The surface that the starting binder covers on its target, a BON domain-containing protein from a Leptospiraceae bacterium, is mainly the side of a helix. Alanines, leucines, a glutamine and a tyrosine form a largely nonpolar strip there, with an arginine at one end and an aspartate at the other. The binder, a 74-residue minibinder, lays its β-strands across this strip.

Target sequence: MRSPADILPIRSKNRIARRYILLPGVLLILFGTLPGCRTNQTLGAQFDDTAISTSIRTKFLQDSNIGTLQVKVATDEGEVYLIGRVETRAASLQAELYARDTEGVWSVINDIDVGAFNGDLSVTDDSIQKALEARILRDPDLPSLNIDVIVHEGKVFLIGRVRSERERSIAETLAGEMEGVRQVTNYLKAGQRLDPDNV

Starting binder sequence: MLRELTFVINYDTPDGEPKLNIYDGHELIARGPARDRADVERIARELYGEDAEVEEAFDQPKWTIYAVTFEDDQ

Predicted starting complex, target first:
């Protein structure tokens, strides 16, 4: 009897990987008889965002022409956000190229300002960030969200995922109400994340 | 008025041939072949005038970045 496919499409890693990413428990059952079902389907199919951000920051630290304190890195599902200030256009592009050259990165949003540093613009950044993070944590309309907050020169950047446009708007409103905030840039994505289990 | 563009030679290309990308800020505005600084200097002067100045800003195994400045007036 002919394989159903020419089963290669059914056993192809591309097709099987898509289906089994959505159903990890079922994948274990379906491959209970396959001794080669290693951890790559369940534990390391993608770089996690922390590893991506750390790798990028390490590249910045090793380049004496790019200071890690001047450019902040956030990653959400392989999309990298670069926020801060550098003095030259070449340095901004160098930071972007380091991010794009990092494994697991599929998109880079470069929001680096180019120009001379003015430390006075950043004096309250830490207190704004800590106050906003605490406010988000205690907000009953946002009780379990994982929202990254970056503050740069009084500008707040919200990065991560929320469940709805309502939650996205609430986070933006909270950020805009914080004392000392000059601007809010809302990179939050509303809706389902790319979760194979589709919760 | 003095303008600045960023020229990047990418050595890590699928066909192994170095490629030049020209950026205005982060916007890619032109592409072409280039292998080294001498090519960058020639191209910058052909496109932006004999007074175009080229400075190497970053040199990495996979790419080299040049700052290119010139007068953009007439």
């Amino acid at each position: 009897m002919r394989s159903p496919a020419d089963i290669l499409p059914i056993r192809s890693k591309n097709r099987i990987a898509r289906r089994y990413i959505l159903l990890p428990g079922v994948l274990l059952i379906l491959f209970g008889t396959l001794p080669g079902c290693r951890t790559n389907q369940t534990l390391g199919a993608q770089f996690d965002d922390t590893a991506i951000s750390t790798s990028i920051r390490t590249k910045f630290l090793q380049d004496s022409n790019i200071g890690t304190l001047q450019v902040k890195v956030a990653t959400d599902e392989g999309e990298v956000y670069l926020i801060g200030r550098v003095e030259t256009r070449a340095a901004s592009l160098q930071a972007e190229l380091y991010a794009r050259d990092t494994e697991g990165v599929w998109s880079v949003i470069n929001d680096i300002d180019v120009g001379a540093f003015n430390g006075d613009l950043s004096v309250t950044d830490d207190s704004i960030q800590k106050a906003l993070e605490a406010r988000i944590l205690r907000d009953p309309d946002l009780p379990s969200l994982n929202i990254d907050v970056i503050v740069h020169e009084g500008k707040v950047f919200l990065i991560g995922r929320v469940r709805s446009e309502r939650e996205r708007s609430i986070a933006e409103t909270l950020a805009g109400e914080m004392e000392g905030v000059r601007q809010v840039t809302n990179y939050l994505k509303a809706g389902q994340r790319l979760d194979p289990d589709n919760v | 008025m003095l303008r600045e563009l960023t020229f990047v030679i990418n050595y890590d290309t699928p066909d192994g041939e170095p490629k030049l990308n020209i950026y205005d800020g982060h916007e890619l505005i032109a592409r072409g072949p280039a292998r080294d600084r001498a090519d960058v200097e020639r191209i910058a002067r052909e496109l932006y005038g004999e007074d175009a100045e080229v400075e190497e800003a970053f040199d990495q195994p996979k790419w080299t970045i040049y700052a290119v400045t010139f007068e953009d007036d007439q």

All structures and binding effects described here are computed predictions, not measurements. Each variant is compared with the parent sequence, meaning the best design up to that point.

## Variant 1: Y23P and F58W

With Y23P and F58W together, the binder is predicted to bind much more weakly. In the parent, Tyr23 on the second strand rests against the target's Leu93, while Phe58 on the fourth lies over Asn65, Ala90, Ala91 and Gln94. The variant has no reliable binding pose. Proline can disrupt a strand and tryptophan may be too bulky, but their effects cannot be separated.

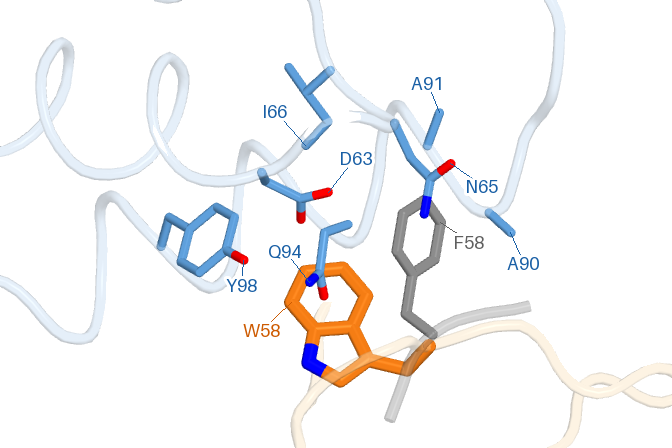
F58W, overlaid on the parent's pose near the target's Asn65, Ala90, Ala91 and Gln94, with the old side chain gray, the new one orange and target residues blue. Here and below, any dashes link polar atoms that lie close in one sampled model; the text goes by what most predictions agree on, which may be fewer bonds.

## Variant 2: Y23W

Y23W alone is also predicted to weaken binding sharply. Tryptophan keeps the aromatic character with which Tyr23 meets the target's Leu93, yet no convincing complex forms. The site may lack room for a double ring, or the tyrosine hydroxyl may matter.

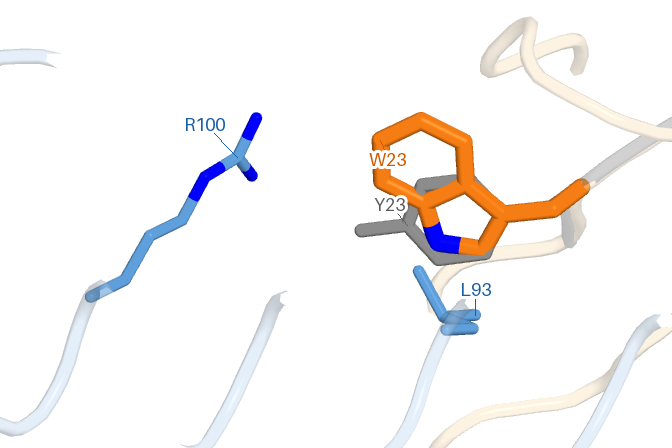
Y23W, placed on the parent's pose beside the target's Leu93 and Arg100.

## Variant 3: T6G

The T6G variant is predicted to bind more tightly. Thr6, on the first strand, sits against the target's Leu93, which glycine only grazes. The binder shifts: Val8 now meets the target's Leu97, and Glu4 trades its backbone hydrogen bond to Arg89 for packing against it, while Asp24 loses its salt bridge to that arginine. Threonine's branched, partly polar side chain may suit this nonpolar spot poorly. T6G joins the parent sequence.

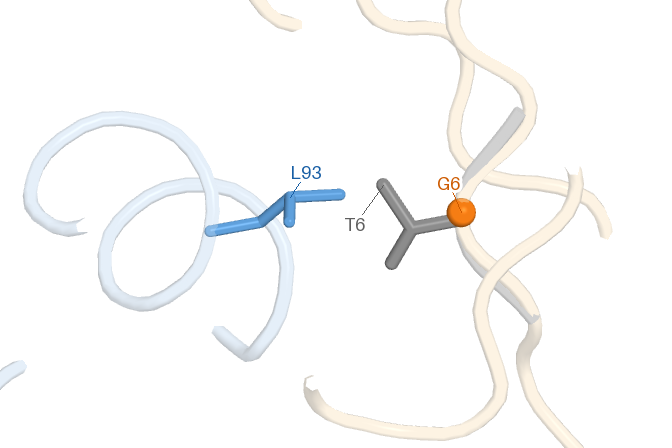
T6G beside the target's Leu93, with the old binder overlaid on the new pose.

## Variant 4: K62E

Predicted binding becomes far weaker with K62E. The binder's Lys62, in a loop, lies against the target's Asp101 and forms a salt bridge with it. Glutamate would face that aspartate with a like charge, which probably explains why no dependable pose remains.

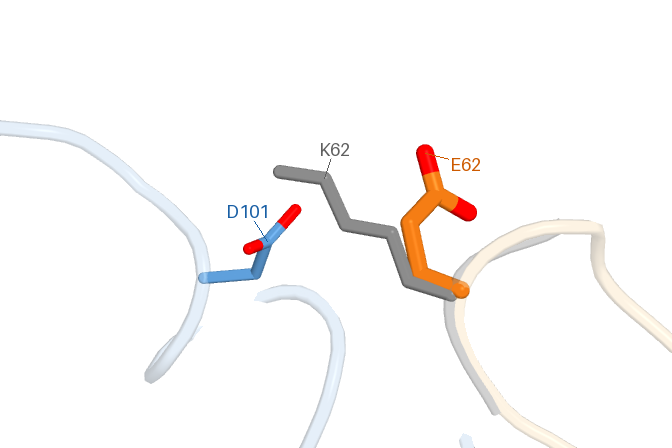
K62E, overlaid on the parent's pose next to the target's Asp101.

## Variant 5: K19R and Q60V

Combining K19R and Q60V gives a binder predicted to bind more tightly. Position 19, on the second strand, has no lasting target contact with either side chain. On the fourth strand, Gln60 brushes the target's Asp63, Gln94 and Tyr98, and valine brushes just the latter two. Elsewhere, the binder's Asp24 regains its salt bridge to Arg89. Valine favors strands and might steady the sheet, but neither mutation can be credited alone. Both are carried forward.

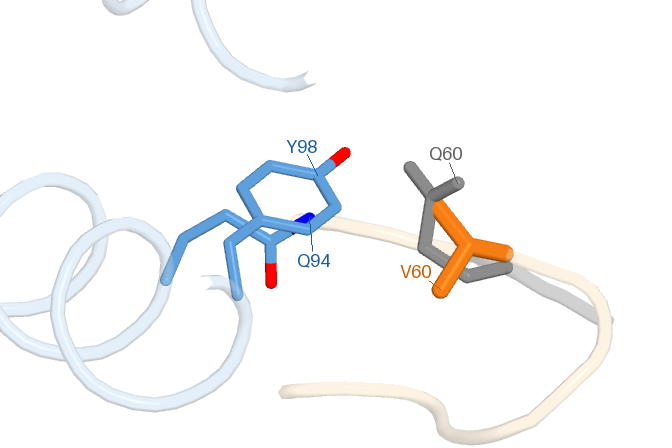
Q60V near the target's Gln94 and Tyr98, with the old binder superimposed on the new pose.

## Variant 6: E4K

E4K is predicted to bind much more weakly than its parent. Glu4, on the binder's first strand, lies against the target's Arg89, where a negative charge is complementary. Lysine would bring two positive charges together, a likely reason the variant finds no credible pose.

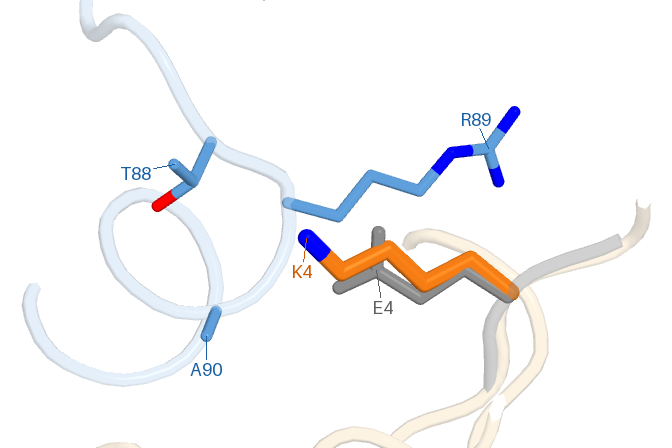
E4K, set on the parent's pose by the target's Thr88, Arg89 and Ala90.

## Variant 7: Q74W

Q74W leaves predicted binding essentially unchanged. Neither glutamine nor tryptophan at the binder's C-terminus holds a contact with the target, so the large ring appears to have nothing to cover. The binder's Glu27 picks up a salt bridge to the target's Arg11 without evident benefit. The parent keeps Gln74.

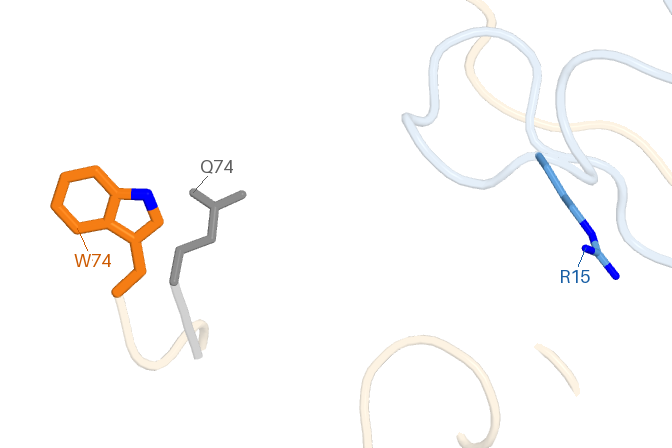
Q74W, shown with the target's Arg15.

## Variant 8: E46A

With E46A, the model predicts much weaker binding. Glu46, in the binder's helix, rests on Pro4 near the target's N-terminus, and the alanine variant cannot be placed with confidence. That modest contact hardly explains so large an effect; the glutamate's charge or a role within the binder may contribute.

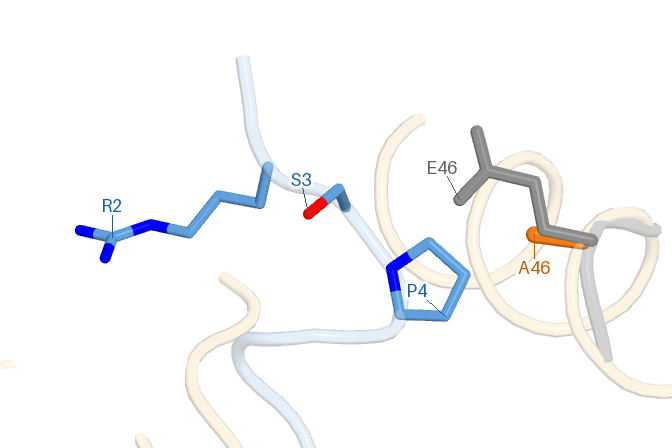
E46A, overlaid on the parent's pose near the target's Arg2, Ser3 and Pro4.

## Variant 9: H26V and I65K

The pair H26V and I65K is predicted to bind far more weakly. In the parent, the loop residue His26 touches the target's Asn110, and Ile65 on the fifth strand fits against Leu93, Gln94 and Leu97. No trustworthy pose survives. Burying a lysine between leucines is probably costly, though losing the histidine could also matter.

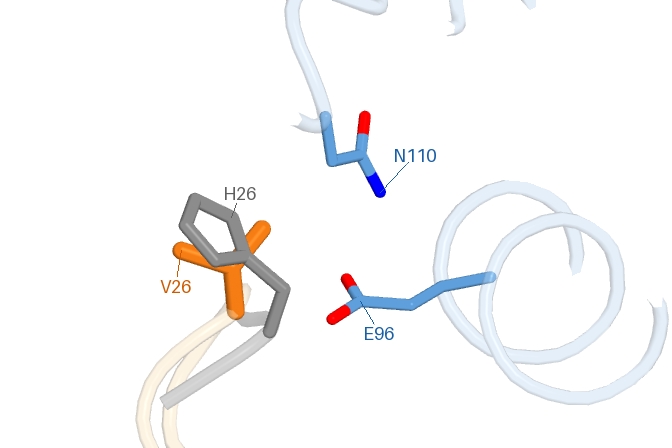
H26V, placed on the parent's pose beside the target's Glu96 and Asn110.

## Variant 10: E4R and I65Q

E4R with I65Q likewise yields much weaker predicted binding, with no well-defined complex. Arginine replaces the glutamate beside the target's Arg89, and a polar amide replaces the isoleucine against Leu93, Gln94 and Leu97. Given the result for E4K, the charge reversal could be enough, so this variant says little about glutamine itself.

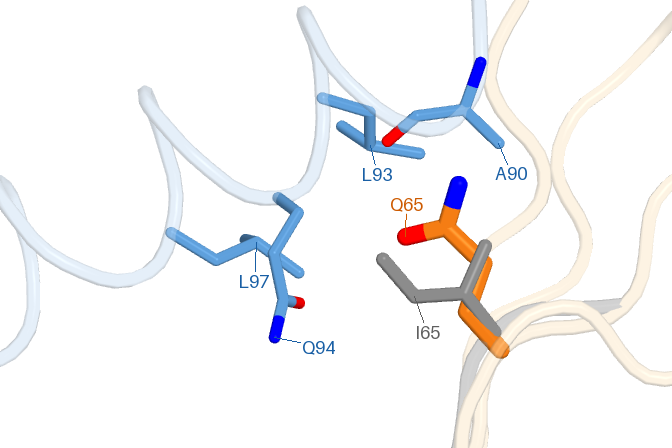
I65Q, overlaid on the parent's pose among the target's Ala90, Leu93, Gln94 and Leu97.

## Variant 11: A57V and I65L

A variant carrying A57V and I65L is predicted to bind much more weakly. Ala57, on the fourth strand, only skims the target's Ala90, while Ile65 sits on the leucine patch. Both replacements are nonpolar, yet the pose becomes uncertain. Valine may crowd its neighbors, or leucine's different branching may fit the patch badly; the pair does not reveal which.

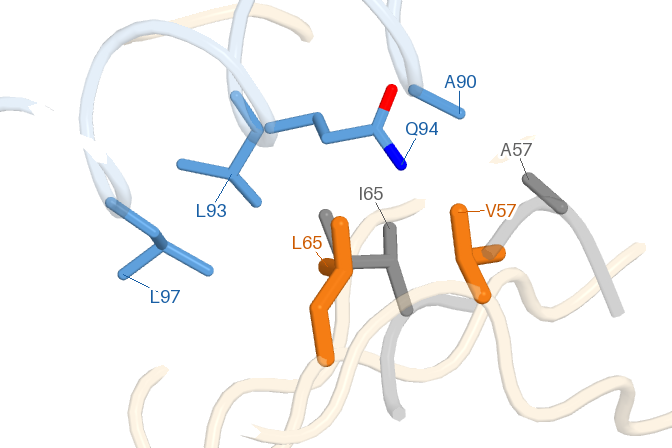
I65L and A57V, shown with the target's Ala90, Leu93, Gln94 and Leu97.

## Variant 12: A30L

A30L is predicted to bind more weakly. Ala30, on the third strand, lightly touches the target's loop from Ile7 to Ile10. Leucine packs against Ile10, and the binder shifts so that its Ile43 reaches the target's Tyr20. However, the binder's Leu28 comes off Ile10, Ile29 loses its backbone hydrogen bond to Ile10, and Asp24 loses its salt bridge to Arg89. The added bulk seems to displace more than it contributes.

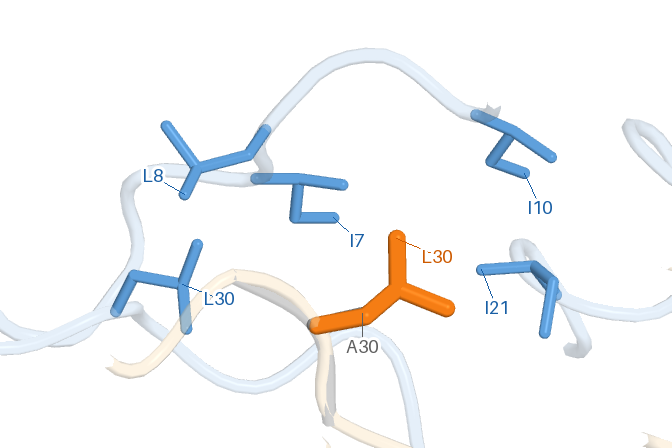
A30L near the target's Ile7, Leu8, Ile10 and Ile21, with the old binder overlaid on the new pose.

## Variant 13: I29H and F58N

Together, I29H and F58N are predicted to weaken binding greatly. Histidine keeps the third strand's backbone hydrogen bond to the target's Ile10. Phe58 covers the target's Asp63, Asn65, Ala90, Ala91 and Gln94, whereas asparagine hydrogen-bonds to Asp63 and packs only against Gln94. The pose moves, costing the Asp24 salt bridge to Arg89 and the packing of Lys62 on Asp101. One hydrogen bond probably cannot replace the ring's broad coverage, although His29 may share the responsibility.

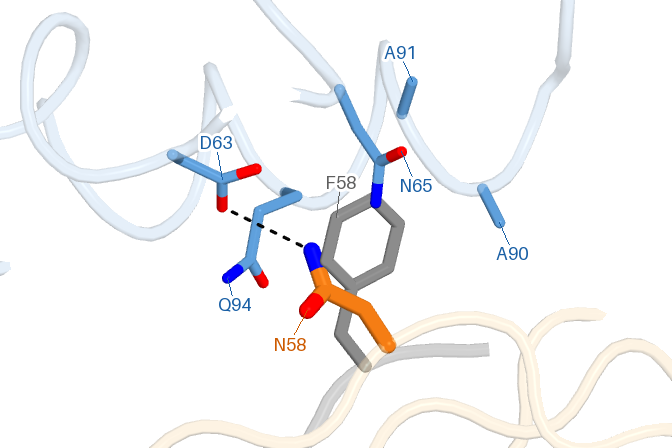
F58N among the target's Asp63, Asn65, Ala90, Ala91 and Gln94.

## Variant 14: F58L

On its own, F58L is predicted to bind much more weakly. Leucine is hydrophobic like the phenylalanine it replaces, but it is smaller and not flat, and no reliable pose emerges. This suggests that the patch around the target's Ala90, Ala91 and Gln94 selects for shape as well as hydrophobicity.

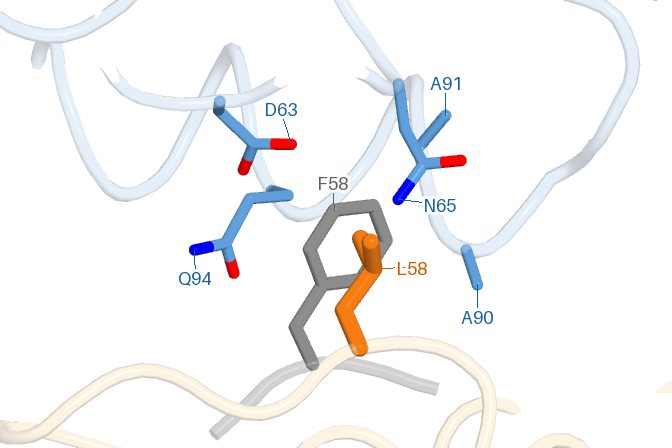
F58L, shown with the target's Asp63, Asn65, Ala90, Ala91 and Gln94.

## Variant 15: G6L

With G6L, the binder is predicted to bind more tightly. Where Gly6 scarcely reaches the target's Leu93, leucine packs against Arg89, Ala90 and Leu93, although the binder's Glu4 gives up its packing on Arg89. The earlier gain with glycine therefore seems to reflect threonine's poor fit more than a lack of space. Leucine is wholly nonpolar and branches farther from the backbone, which may let it fill the site. G6L enters the parent sequence.

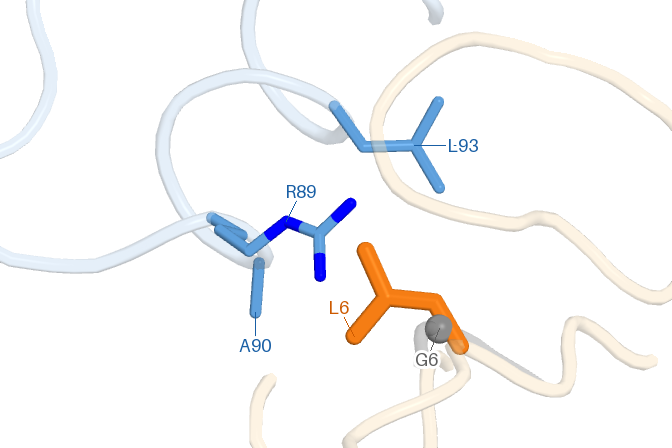
G6L beside the target's Arg89, Ala90 and Leu93.

## Variant 16: W63T

W63T brings a large drop in predicted binding. Trp63, on the binder's fifth strand, hydrogen-bonds to the target's Gln94 and spreads across Gln94, Leu97, Tyr98 and Asp101. Threonine is presumably too short to supply either the bond or the coverage, and the variant has no settled pose. The parent retains Trp63.

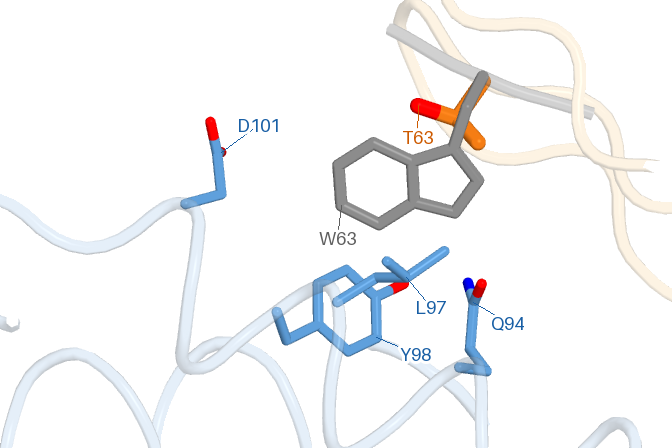
W63T, overlaid on the parent's pose against the target's Gln94, Leu97, Tyr98 and Asp101.

## The resulting design

The best design is that of variant 15, which differs from the start by T6L (reached through glycine), K19R and Q60V. It is predicted to bind much more tightly than the starting binder, with a confidently modelled interface.

Final binder sequence: MLRELLFVINYDTPDGEPRLNIYDGHELIARGPARDRADVERIARELYGEDAEVEEAFDVPKWTIYAVTFEDDQ

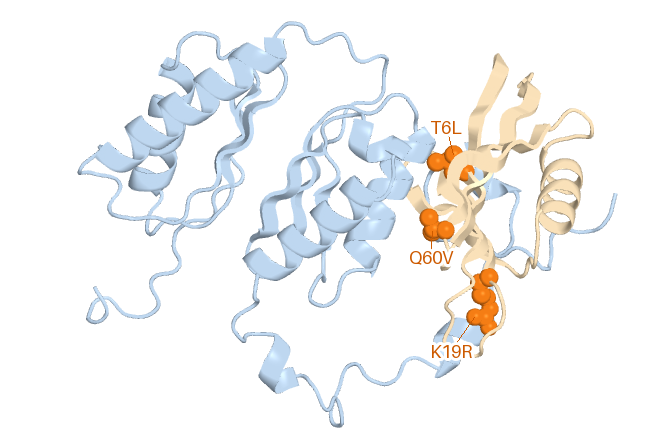
The whole final complex, with the target pale blue, the binder pale orange and the side chains that differ from the start as orange spheres.

The predictions favor close-fitting hydrophobic side chains along the target's helix. On the binder, that means leucine at position 6 against Ala90 and Leu93, tyrosine at 23 on Leu93, phenylalanine at 58 over the alanines and Gln94, and tryptophan at 63 spanning Gln94 to Asp101. Val8 and Ile65 cover Leu97, and isoleucine is the cautious choice at 65, though it is never replaced alone.

They also favor complementary charges at both ends of this strip: Glu4 and Asp24 near the target's Arg89, and Lys62 opposite its Asp101. Along the target's N-terminal segment, the binder's third strand makes backbone hydrogen bonds to Leu8 and Ile10, and the predictions prefer a small residue at 30 and the original glutamate at 46.

The changes to avoid, by these predictions, are charge reversals at 4 and 62, smaller side chains at 58 and 63, and extra bulk at 23 and 30. Of the positions tried, added nonpolar bulk helps most clearly at 6, where it fills a gap while leaving the surrounding contacts largely intact.